User: The target is UPF0102 protein TDSAC_0873 from Thermodesulfobium.

Target sequence: MSNRDKGNIYESIACNYLIGNGYIVCDRNLSAGVGEIDILAKKDNILVLVEVKGKSSEKFGHPLEFITKNKLLRIKKAYNLLLSQGILPEHEIVRVDLIYFKANSEYVHIIGDDWIL

Starting minibinder sequence: MIDIEEIKKEVKELLEENGFDVTKIEFKSITVRKEGDKLIVEIRFKFGGLEFDAFFDVSNPDDFPERIIFWLKELIQ

Predicted complex (target, then binder):
Amino acid sequence: MSNRDKGNIYESIACNYLIGNGYIVCDRNLSAGVGEIDILAKKDNILVLVEVKGKSSEKFGHPLEFITKNKLLRIKKAYNLLLSQGILPEHEIVRVDLIYFKANSEYVHIIGDDWIL
Amino acid sequence: MIDIEEIKKEVKELLEENGFDVTKIEFKSITVRKEGDKLIVEIRFKFGGLEFDAFFDVSNPDDFPERIIFWLKELIQ
Repeated sequence: MSNRDKGNIYESIACNYLIGNGYIVCDRNLSAGVGEIDILAKKDNILVLVEVKGKSSEKFGHPLEFITKNKLLRIKKAYNLLLSQGILPEHEIVRVDLIYFKANSEYVHIIGDDWIL
Repeated sequence: MIDIEEIKKEVKELLEENGFDVTKIEFKSITVRKEGDKLIVEIRFKFGGLEFDAFFDVSNPDDFPERIIFWLKELIQ
């Protein structure tokens, strides 16, 4: 199974997980400028920009290394562009979440205080 | 039958043995369910300004606390 095939499966599992936890999945693989948002989700007044990653990134070793200050800045630029286009659902808060997979049945959803935009 | 409070205690003890500050970990829930041939464990907790909802595929319930520790070490460093 290729890394692209694993990534597609992981994104589908992440969507089902989010729906099961009361999120609305609004869009997937949304391109905005130099950035891409893997899953656009919403719960209550919170818009959630979800990054989906798999363990195939063994070089880094730790899931939290995927969410850097530079990554957050790129996501913020993508979010601001989408916001200016008027296509985003109504929200009061926007945050970035990580869903990290070791395998199809072994994953974690991570929310960070510093990841609110 | 899984004793959730004993699991929380064992996890805290193992975390201390591995150098983590257990006073900063807040366990919110542990749920176990069967999915086909798999036993799926869901753990929700907070640590260091982060919230986690983690899923484990366990084949042996006796290994459960150690599986949590291995995951936490990878996630939290």

Model: Every structure and binding effect here comes from a model's judgment of the interface, computed rather than measured.

User: The first variant changes the binder's Gly49 to Arg, Phe52 to Tyr and Trp71 to Met. On the target, loop residue Gly49 makes a backbone hydrogen bond with Asp113, strand residue Phe52 rests on Val108 and Ile110, and helix residue Trp71 covers Tyr100, Lys102, Glu106, Tyr107 and Val108, hydrogen bonding to Glu106. What happens?

Model: It ranks better and becomes the current lead. Arg49 forms a salt bridge with the target's Asp113, Tyr52 keeps its hydrophobic partners, and Met71 reaches only Lys102. The charge pair may outweigh the lost tryptophan contacts, though no substitution is isolated.

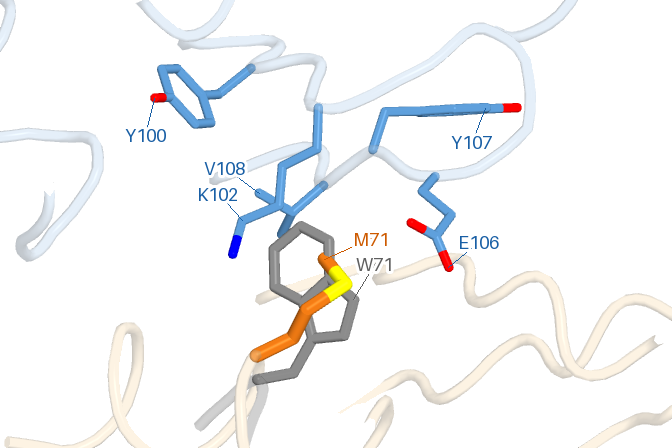
Trp71 to Met near target Tyr100, Lys102, Glu106, Tyr107 and Val108, with the old side chain gray, the new one orange and target residues blue. Only one of the repeated predictions is pictured each time, with dashes for its possible hydrogen bonds; a bond that most other predictions lack is treated as absent in the text.

User: What about Ile40 to Arg with Met71 to Trp? Ile40, on the binder's second strand, grazes target Ser105, and Met71 lies against target Lys102.

Model: The pair is predicted to be advantageous and joins the current lead. Arg40 hydrogen bonds to the backbone of target Ser105, while Trp71 regains Glu106, Tyr107 and Val108, including the Glu106 hydrogen bond. Either arginine's reach or tryptophan's broad ring could be responsible.

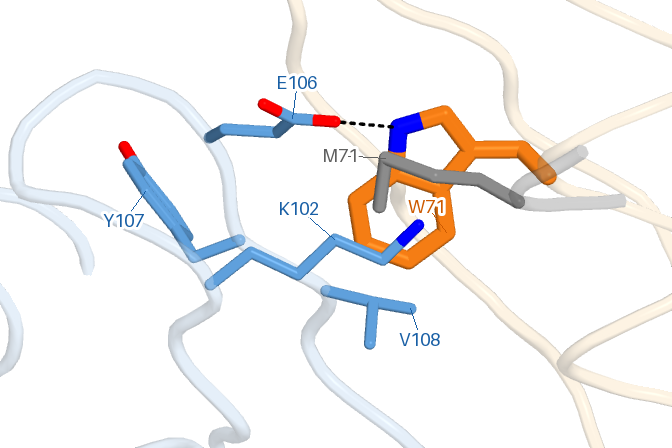
Met71 to Trp beside target Lys102, Glu106, Tyr107 and Val108.

User: Next come Glu51 to Thr and Phe55 to Ile, on the binder's third strand. Their backbones pair with target Ile111 and Tyr107 respectively. Each also leans on its partner, and Phe55 touches target Tyr17.

Model: This ranks worse. Both new residues keep those contacts, so nothing local explains the drop. Elsewhere, binder Arg40 leaves target Ser105, and binder Arg49 swaps its salt bridge from target Asp113 to Asp114.

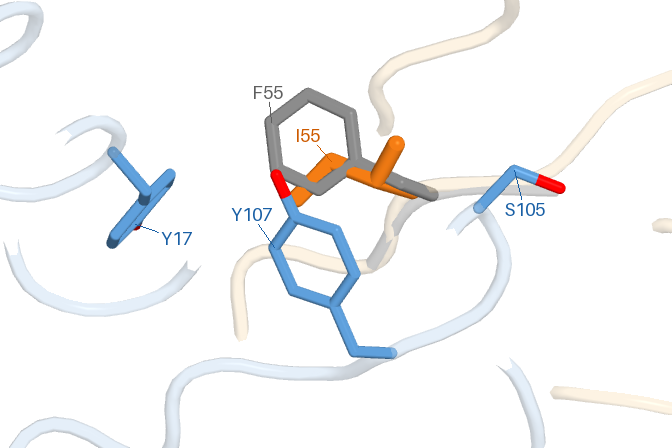
Phe55 to Ile among target Tyr17, Ser105 and Tyr107.

User: How about Leu50 to Lys, Asp53 to Gln and Phe55 to Trp? Against the target, Leu50 meets Ile110, Gly112 and Leu117, Asp53 hydrogen bonds to Tyr17 and pairs backbones with His109, and Phe55 lies on Tyr17 and Tyr107.

Model: The combination is predicted to be severely damaging. Yet Lys50 gains a salt bridge to target Asp114, Gln53 adds a hydrogen bond to target Asn21, and Trp55 keeps both tyrosines. One possible cost is placing lysine's charge among the target's hydrophobic Leu64, Ile110 and Trp115.

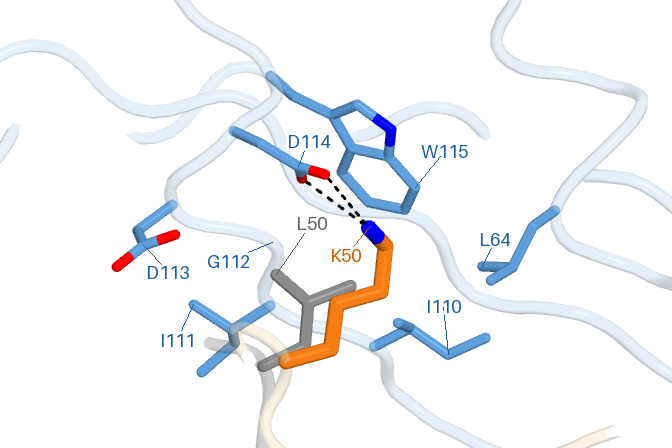
Leu50 to Lys near target Leu64, Ile110, Asp114 and Trp115.

User: And Arg40 to Ser, Phe56 to Trp and Phe70 to His? Arg40 bonds to the target's Ser105 backbone, Phe56 rests on target Glu106, and Phe70, in the binder's second helix, skims target Lys102.

Model: The variant ranks worse. Ser40 has no lasting target contact, while Trp56 and His70 behave like their predecessors. Binder Trp71 also loses its hydrogen bond to target Glu106, so a looser grip around these target residues may be the cause.

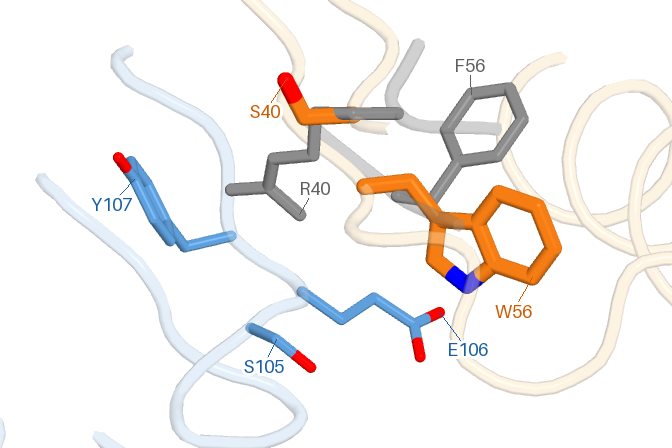
Phe56 to Trp and Arg40 to Ser near target Ser105, Glu106 and Tyr107.

User: What do Glu51 to Met and Ala54 to Gly do? Glu51 pairs with and leans on target Ile111, and Ala54 sits against target Val108.

Model: They are predicted to be damaging, and the binder shifts on the target. Met51 keeps only the backbone bond, and Gly54 hardly reaches Val108. Glycine removes a hydrophobic contact and makes strands more flexible, which could account for the movement.

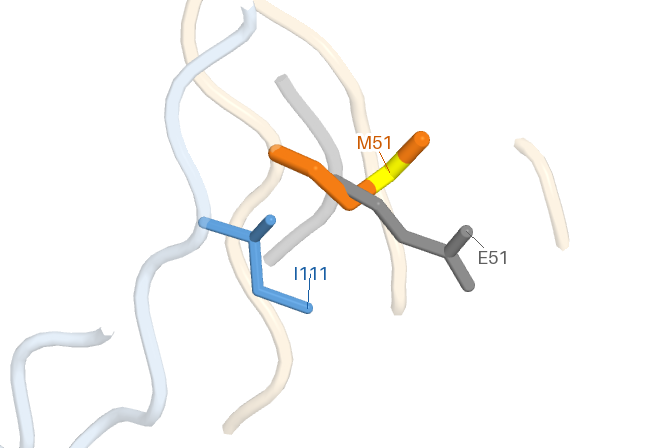
Glu51 to Met beside target Ile111.

User: Consider Tyr52 to Ser, Phe55 to Asn and Asp57 to Asn. On the target, Tyr52 covers Val108 and Ile110, Phe55 covers Tyr17 and Tyr107, and Asp57 hydrogen bonds to Ser105.

Model: That set ranks worse. Ser52 loses Val108, Asn55 loses Tyr17, and Asn57 only brushes Ser105. Small polar side chains probably cover these hydrophobic surfaces less well than rings do.

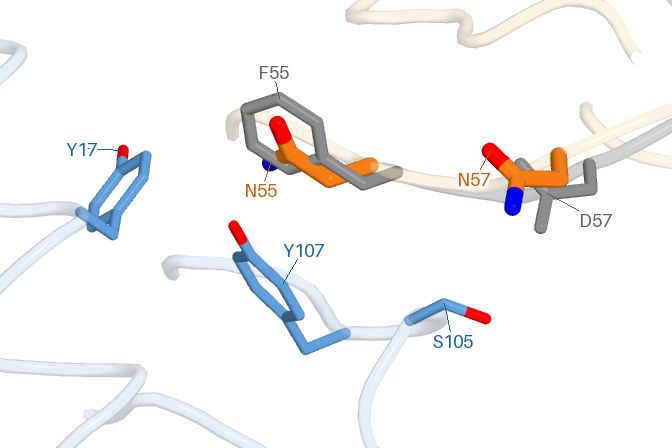
Phe55 to Asn and Asp57 to Asn near target Tyr17, Ser105 and Tyr107.

User: What if Tyr52 to Ala accompanies Asp57 to Gly? Again, Tyr52 lies over target Val108 and Ile110, and Asp57 bonds to target Ser105.

Model: The result ranks far worse. Both new residues make only glancing contact, and binder Leu50 comes away from target Ile110, Gly112 and Leu117. Leu50 also loses contacts in the Ser52 variant, suggesting that the ring at 52 helps seat its neighbor.

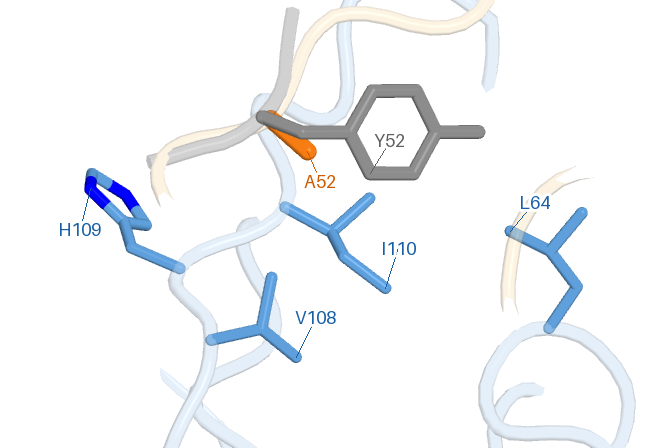
Tyr52 to Ala near target Leu64, Val108, His109 and Ile110.

User: How does Ala54 to Leu fare? Ala54, midway along the binder's pairing strand, touches target Val108.

Model: It is predicted to be advantageous and is carried into the current lead. Leu54 still meets Val108, while binder Trp71 and Leu75 regain target Tyr100 and Pro63 respectively. As the only substitution, it earns the credit, probably by filling the space beside Val108 more fully.

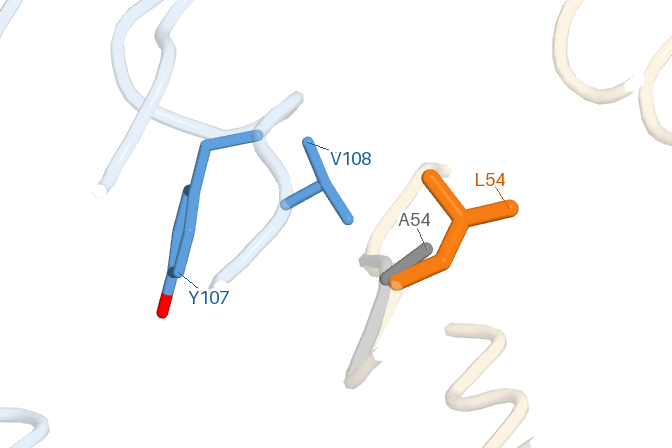
Ala54 to Leu beside target Tyr107 and Val108.

User: Then Asp53 to Gly with Asp57 to Glu? Asp53 bonds to target Tyr17 and the His109 backbone, and Asp57 to target Ser105.

Model: Together they rank worse. Gly53 retains only the backbone pairing, and Glu57 touches Ser105 without a hydrogen bond. Losing the aspartates' bonds is a plausible reason, although binder Arg40 and Arg49 also lose their usual polar links.

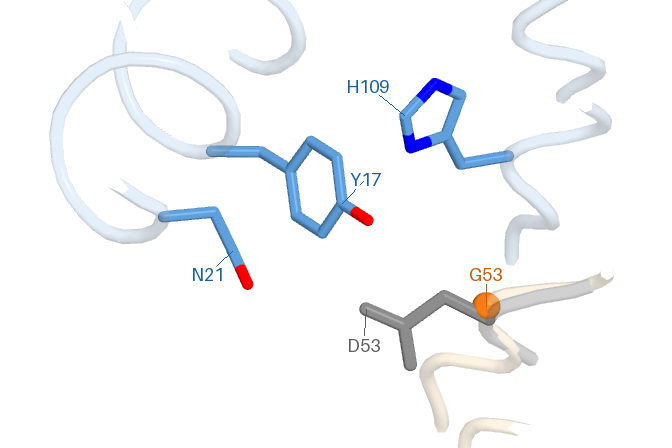
Asp53 to Gly near target Tyr17, Asn21 and His109.

User: What about Lys8 to Glu with Phe55 to Ile? Lys8, in the binder's first helix, has no regular target partner, and Phe55 lies on target Tyr17 and Tyr107.

Model: These are predicted to be tolerated, with no real change, so the current lead stays. Glu8 remains out of contact, and Ile55 keeps both tyrosines, though binder Arg40 releases target Ser105. Position 55 apparently needs no ring. That casts suspicion on Thr51 in the earlier Ile55 variant, although that one lacks Leu54.

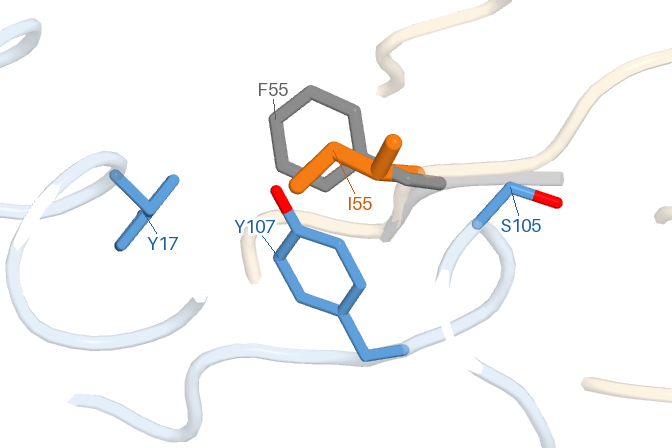
Phe55 to Ile among target Tyr17, Ser105 and Tyr107.

User: And Glu51 to Leu with Phe56 to Arg? Glu51 adjoins target Ile111, and Phe56 rests on target Glu106.

Model: The prediction is that they are damaging. Leu51 preserves the Ile111 contacts. Arg56 still touches Glu106 but brings its positive charge close to target Lys102, so repulsion may contribute.

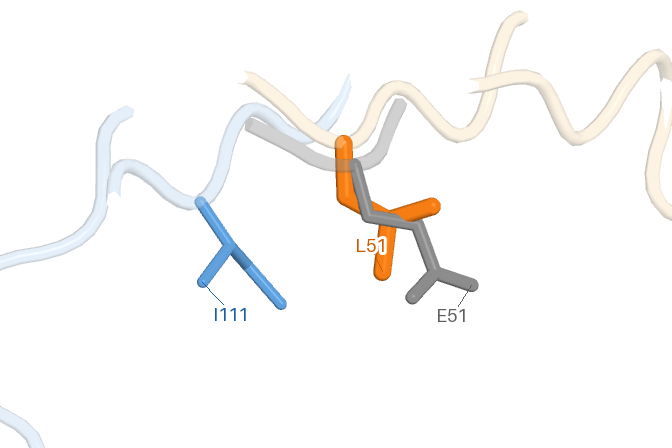
Glu51 to Leu beside target Ile111.

User: What happens with Leu54 to Val, where leucine presses on target Val108?

Model: It ranks about the same and is not kept. Val54 maintains that contact, suggesting that either branched hydrophobic side chain suffices. Binder Trp71 loses target Tyr100, so that contact is unlikely to explain leucine's advantage over alanine.

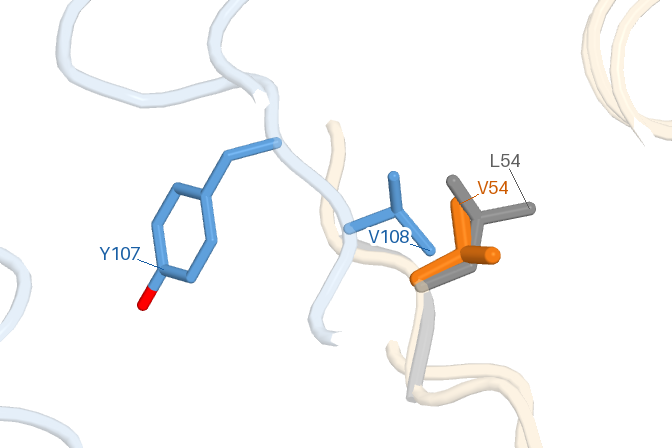
Leu54 to Val beside target Tyr107 and Val108.

User: Take Arg49 to Met, Tyr52 to Arg and Asp53 to Glu. On the target, Arg49 forms a salt bridge with Asp113, Tyr52 covers Val108 and Ile110, and Asp53 bonds to Tyr17 and His109.

Model: This ranks far worse, and the model cannot place the binder reliably, so the new contacts are unknown. Removing a charge pair while putting arginine against a hydrophobic patch could explain it.

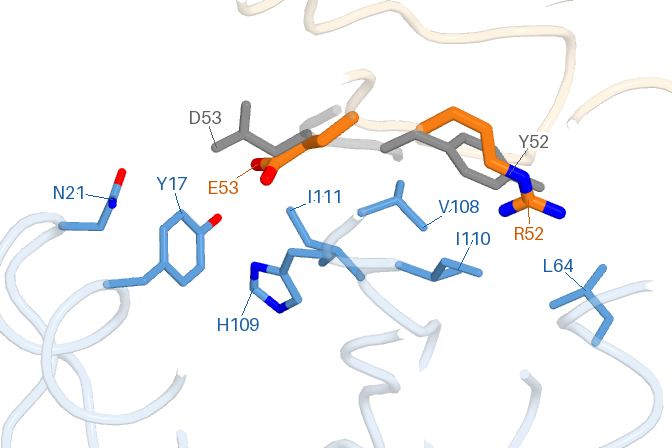
Asp53 to Glu and Tyr52 to Arg, laid onto the earlier design's pose, near target Tyr17, Val108, His109 and Ile110.

User: How about Phe55 to Ile, Phe56 to Ile and Trp71 to Phe? Phe55 touches target Tyr17 and Tyr107, Phe56 touches Glu106, and Trp71 spans the target's Tyr100 to Val108 patch, bonding to Glu106.

Model: They are predicted to be damaging. Ile55 holds its contacts, Ile56 nearly loses Glu106, and Phe71 covers the patch but cannot donate tryptophan's hydrogen bond. Since Ile55 is tolerated in another variant, the other substitutions are likelier causes.

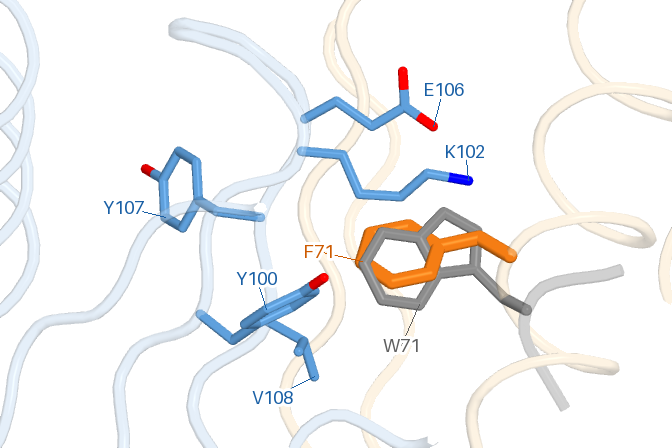
Trp71 to Phe near target Tyr100, Lys102, Glu106, Tyr107 and Val108.

User: What of Glu51 to Thr, Leu54 to Met and Trp71 to Phe? Glu51 meets target Ile111, Leu54 meets target Val108, and Trp71 covers that same patch with its Glu106 bond.

Model: Here the design ranks far worse. Thr51 and Met54 keep their partners, but Phe71 loses Tyr100, Val108 and the hydrogen bond. Binder Arg49 also loses its salt bridge to target Asp113. Several losses may be adding up.

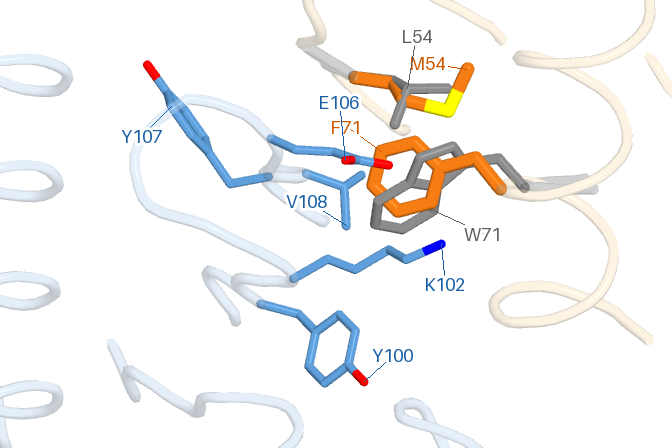
Trp71 to Phe and Leu54 to Met near target Tyr100, Lys102, Glu106, Tyr107 and Val108.

User: And Glu51 to Asp, where glutamate pairs backbones with target Ile111 and leans against it?

Model: It is predicted to be tolerated, leaving the current lead in place. Asp51 makes the same contacts. Every variant with an uncharged residue here ranks worse, hinting at a preference for an acid, but all carry other substitutions and the contacts offer no explanation.

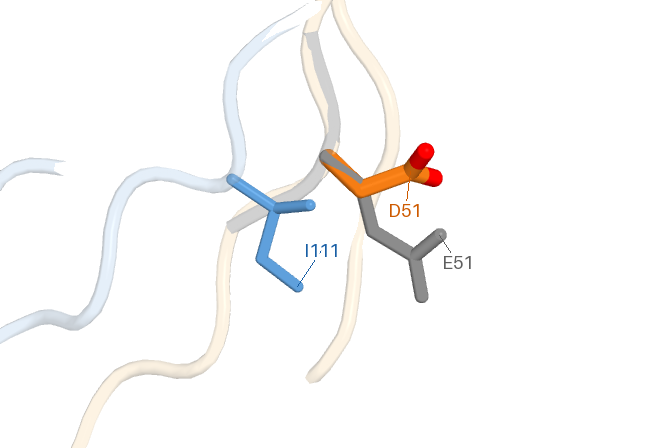
Glu51 to Asp beside target Ile111.

User: Which design is best overall, and what does this target want?

Model: The best carries Ile40 to Arg, Gly49 to Arg, Phe52 to Tyr and Ala54 to Leu, with Trp71 restored. It ranks far better than the start, with a confidently predicted interface.

Final sequence: MIDIEEIKKEVKELLEENGFDVTKIEFKSITVRKEGDKLRVEIRFKFGRLEYDLFFDVSNPDDFPERIIFWLKELIQ

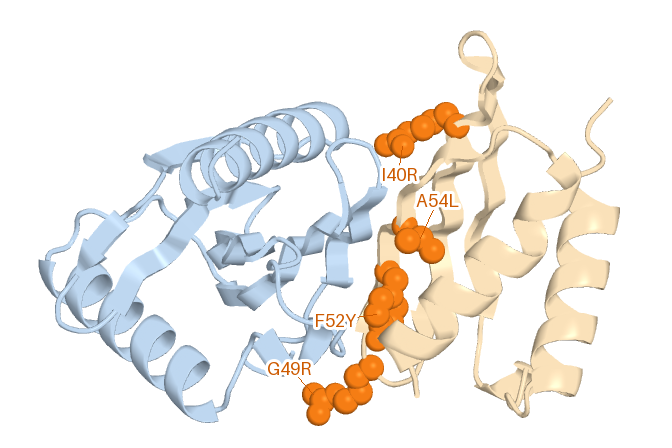
The whole final complex, with the target pale blue, the binder pale orange and side chains that differ from the start as orange spheres.

The predictions favor a binder strand whose positions 51, 53 and 55 pair backbones with target Ile111, His109 and Tyr107. Hydrophobic side chains cover the surface alongside: binder Leu50 and a ring at 52 over target Ile110, Leu or Val at 54 against target Val108, and Phe or Ile at 55 by the target's tyrosines. The clearest single gain comes from enlarging Ala54.

From the binder's helix, the favored design lays Trp71 around target Glu106 and Leu75 on target Pro63, while the untested Arg67 and Glu74 form salt bridges with target Glu106 and Lys102. Its other polar links join binder Arg49 to target Asp113, Asp53 to target Tyr17, and Arg40 and Asp57 to target Ser105, with an acid kept at 51.

Though mostly drawn from combined substitutions, the predictions argue against glycine in the pairing strand, small residues at 52, positive charge at 50, 52 or 56, and phenylalanine in place of Trp71.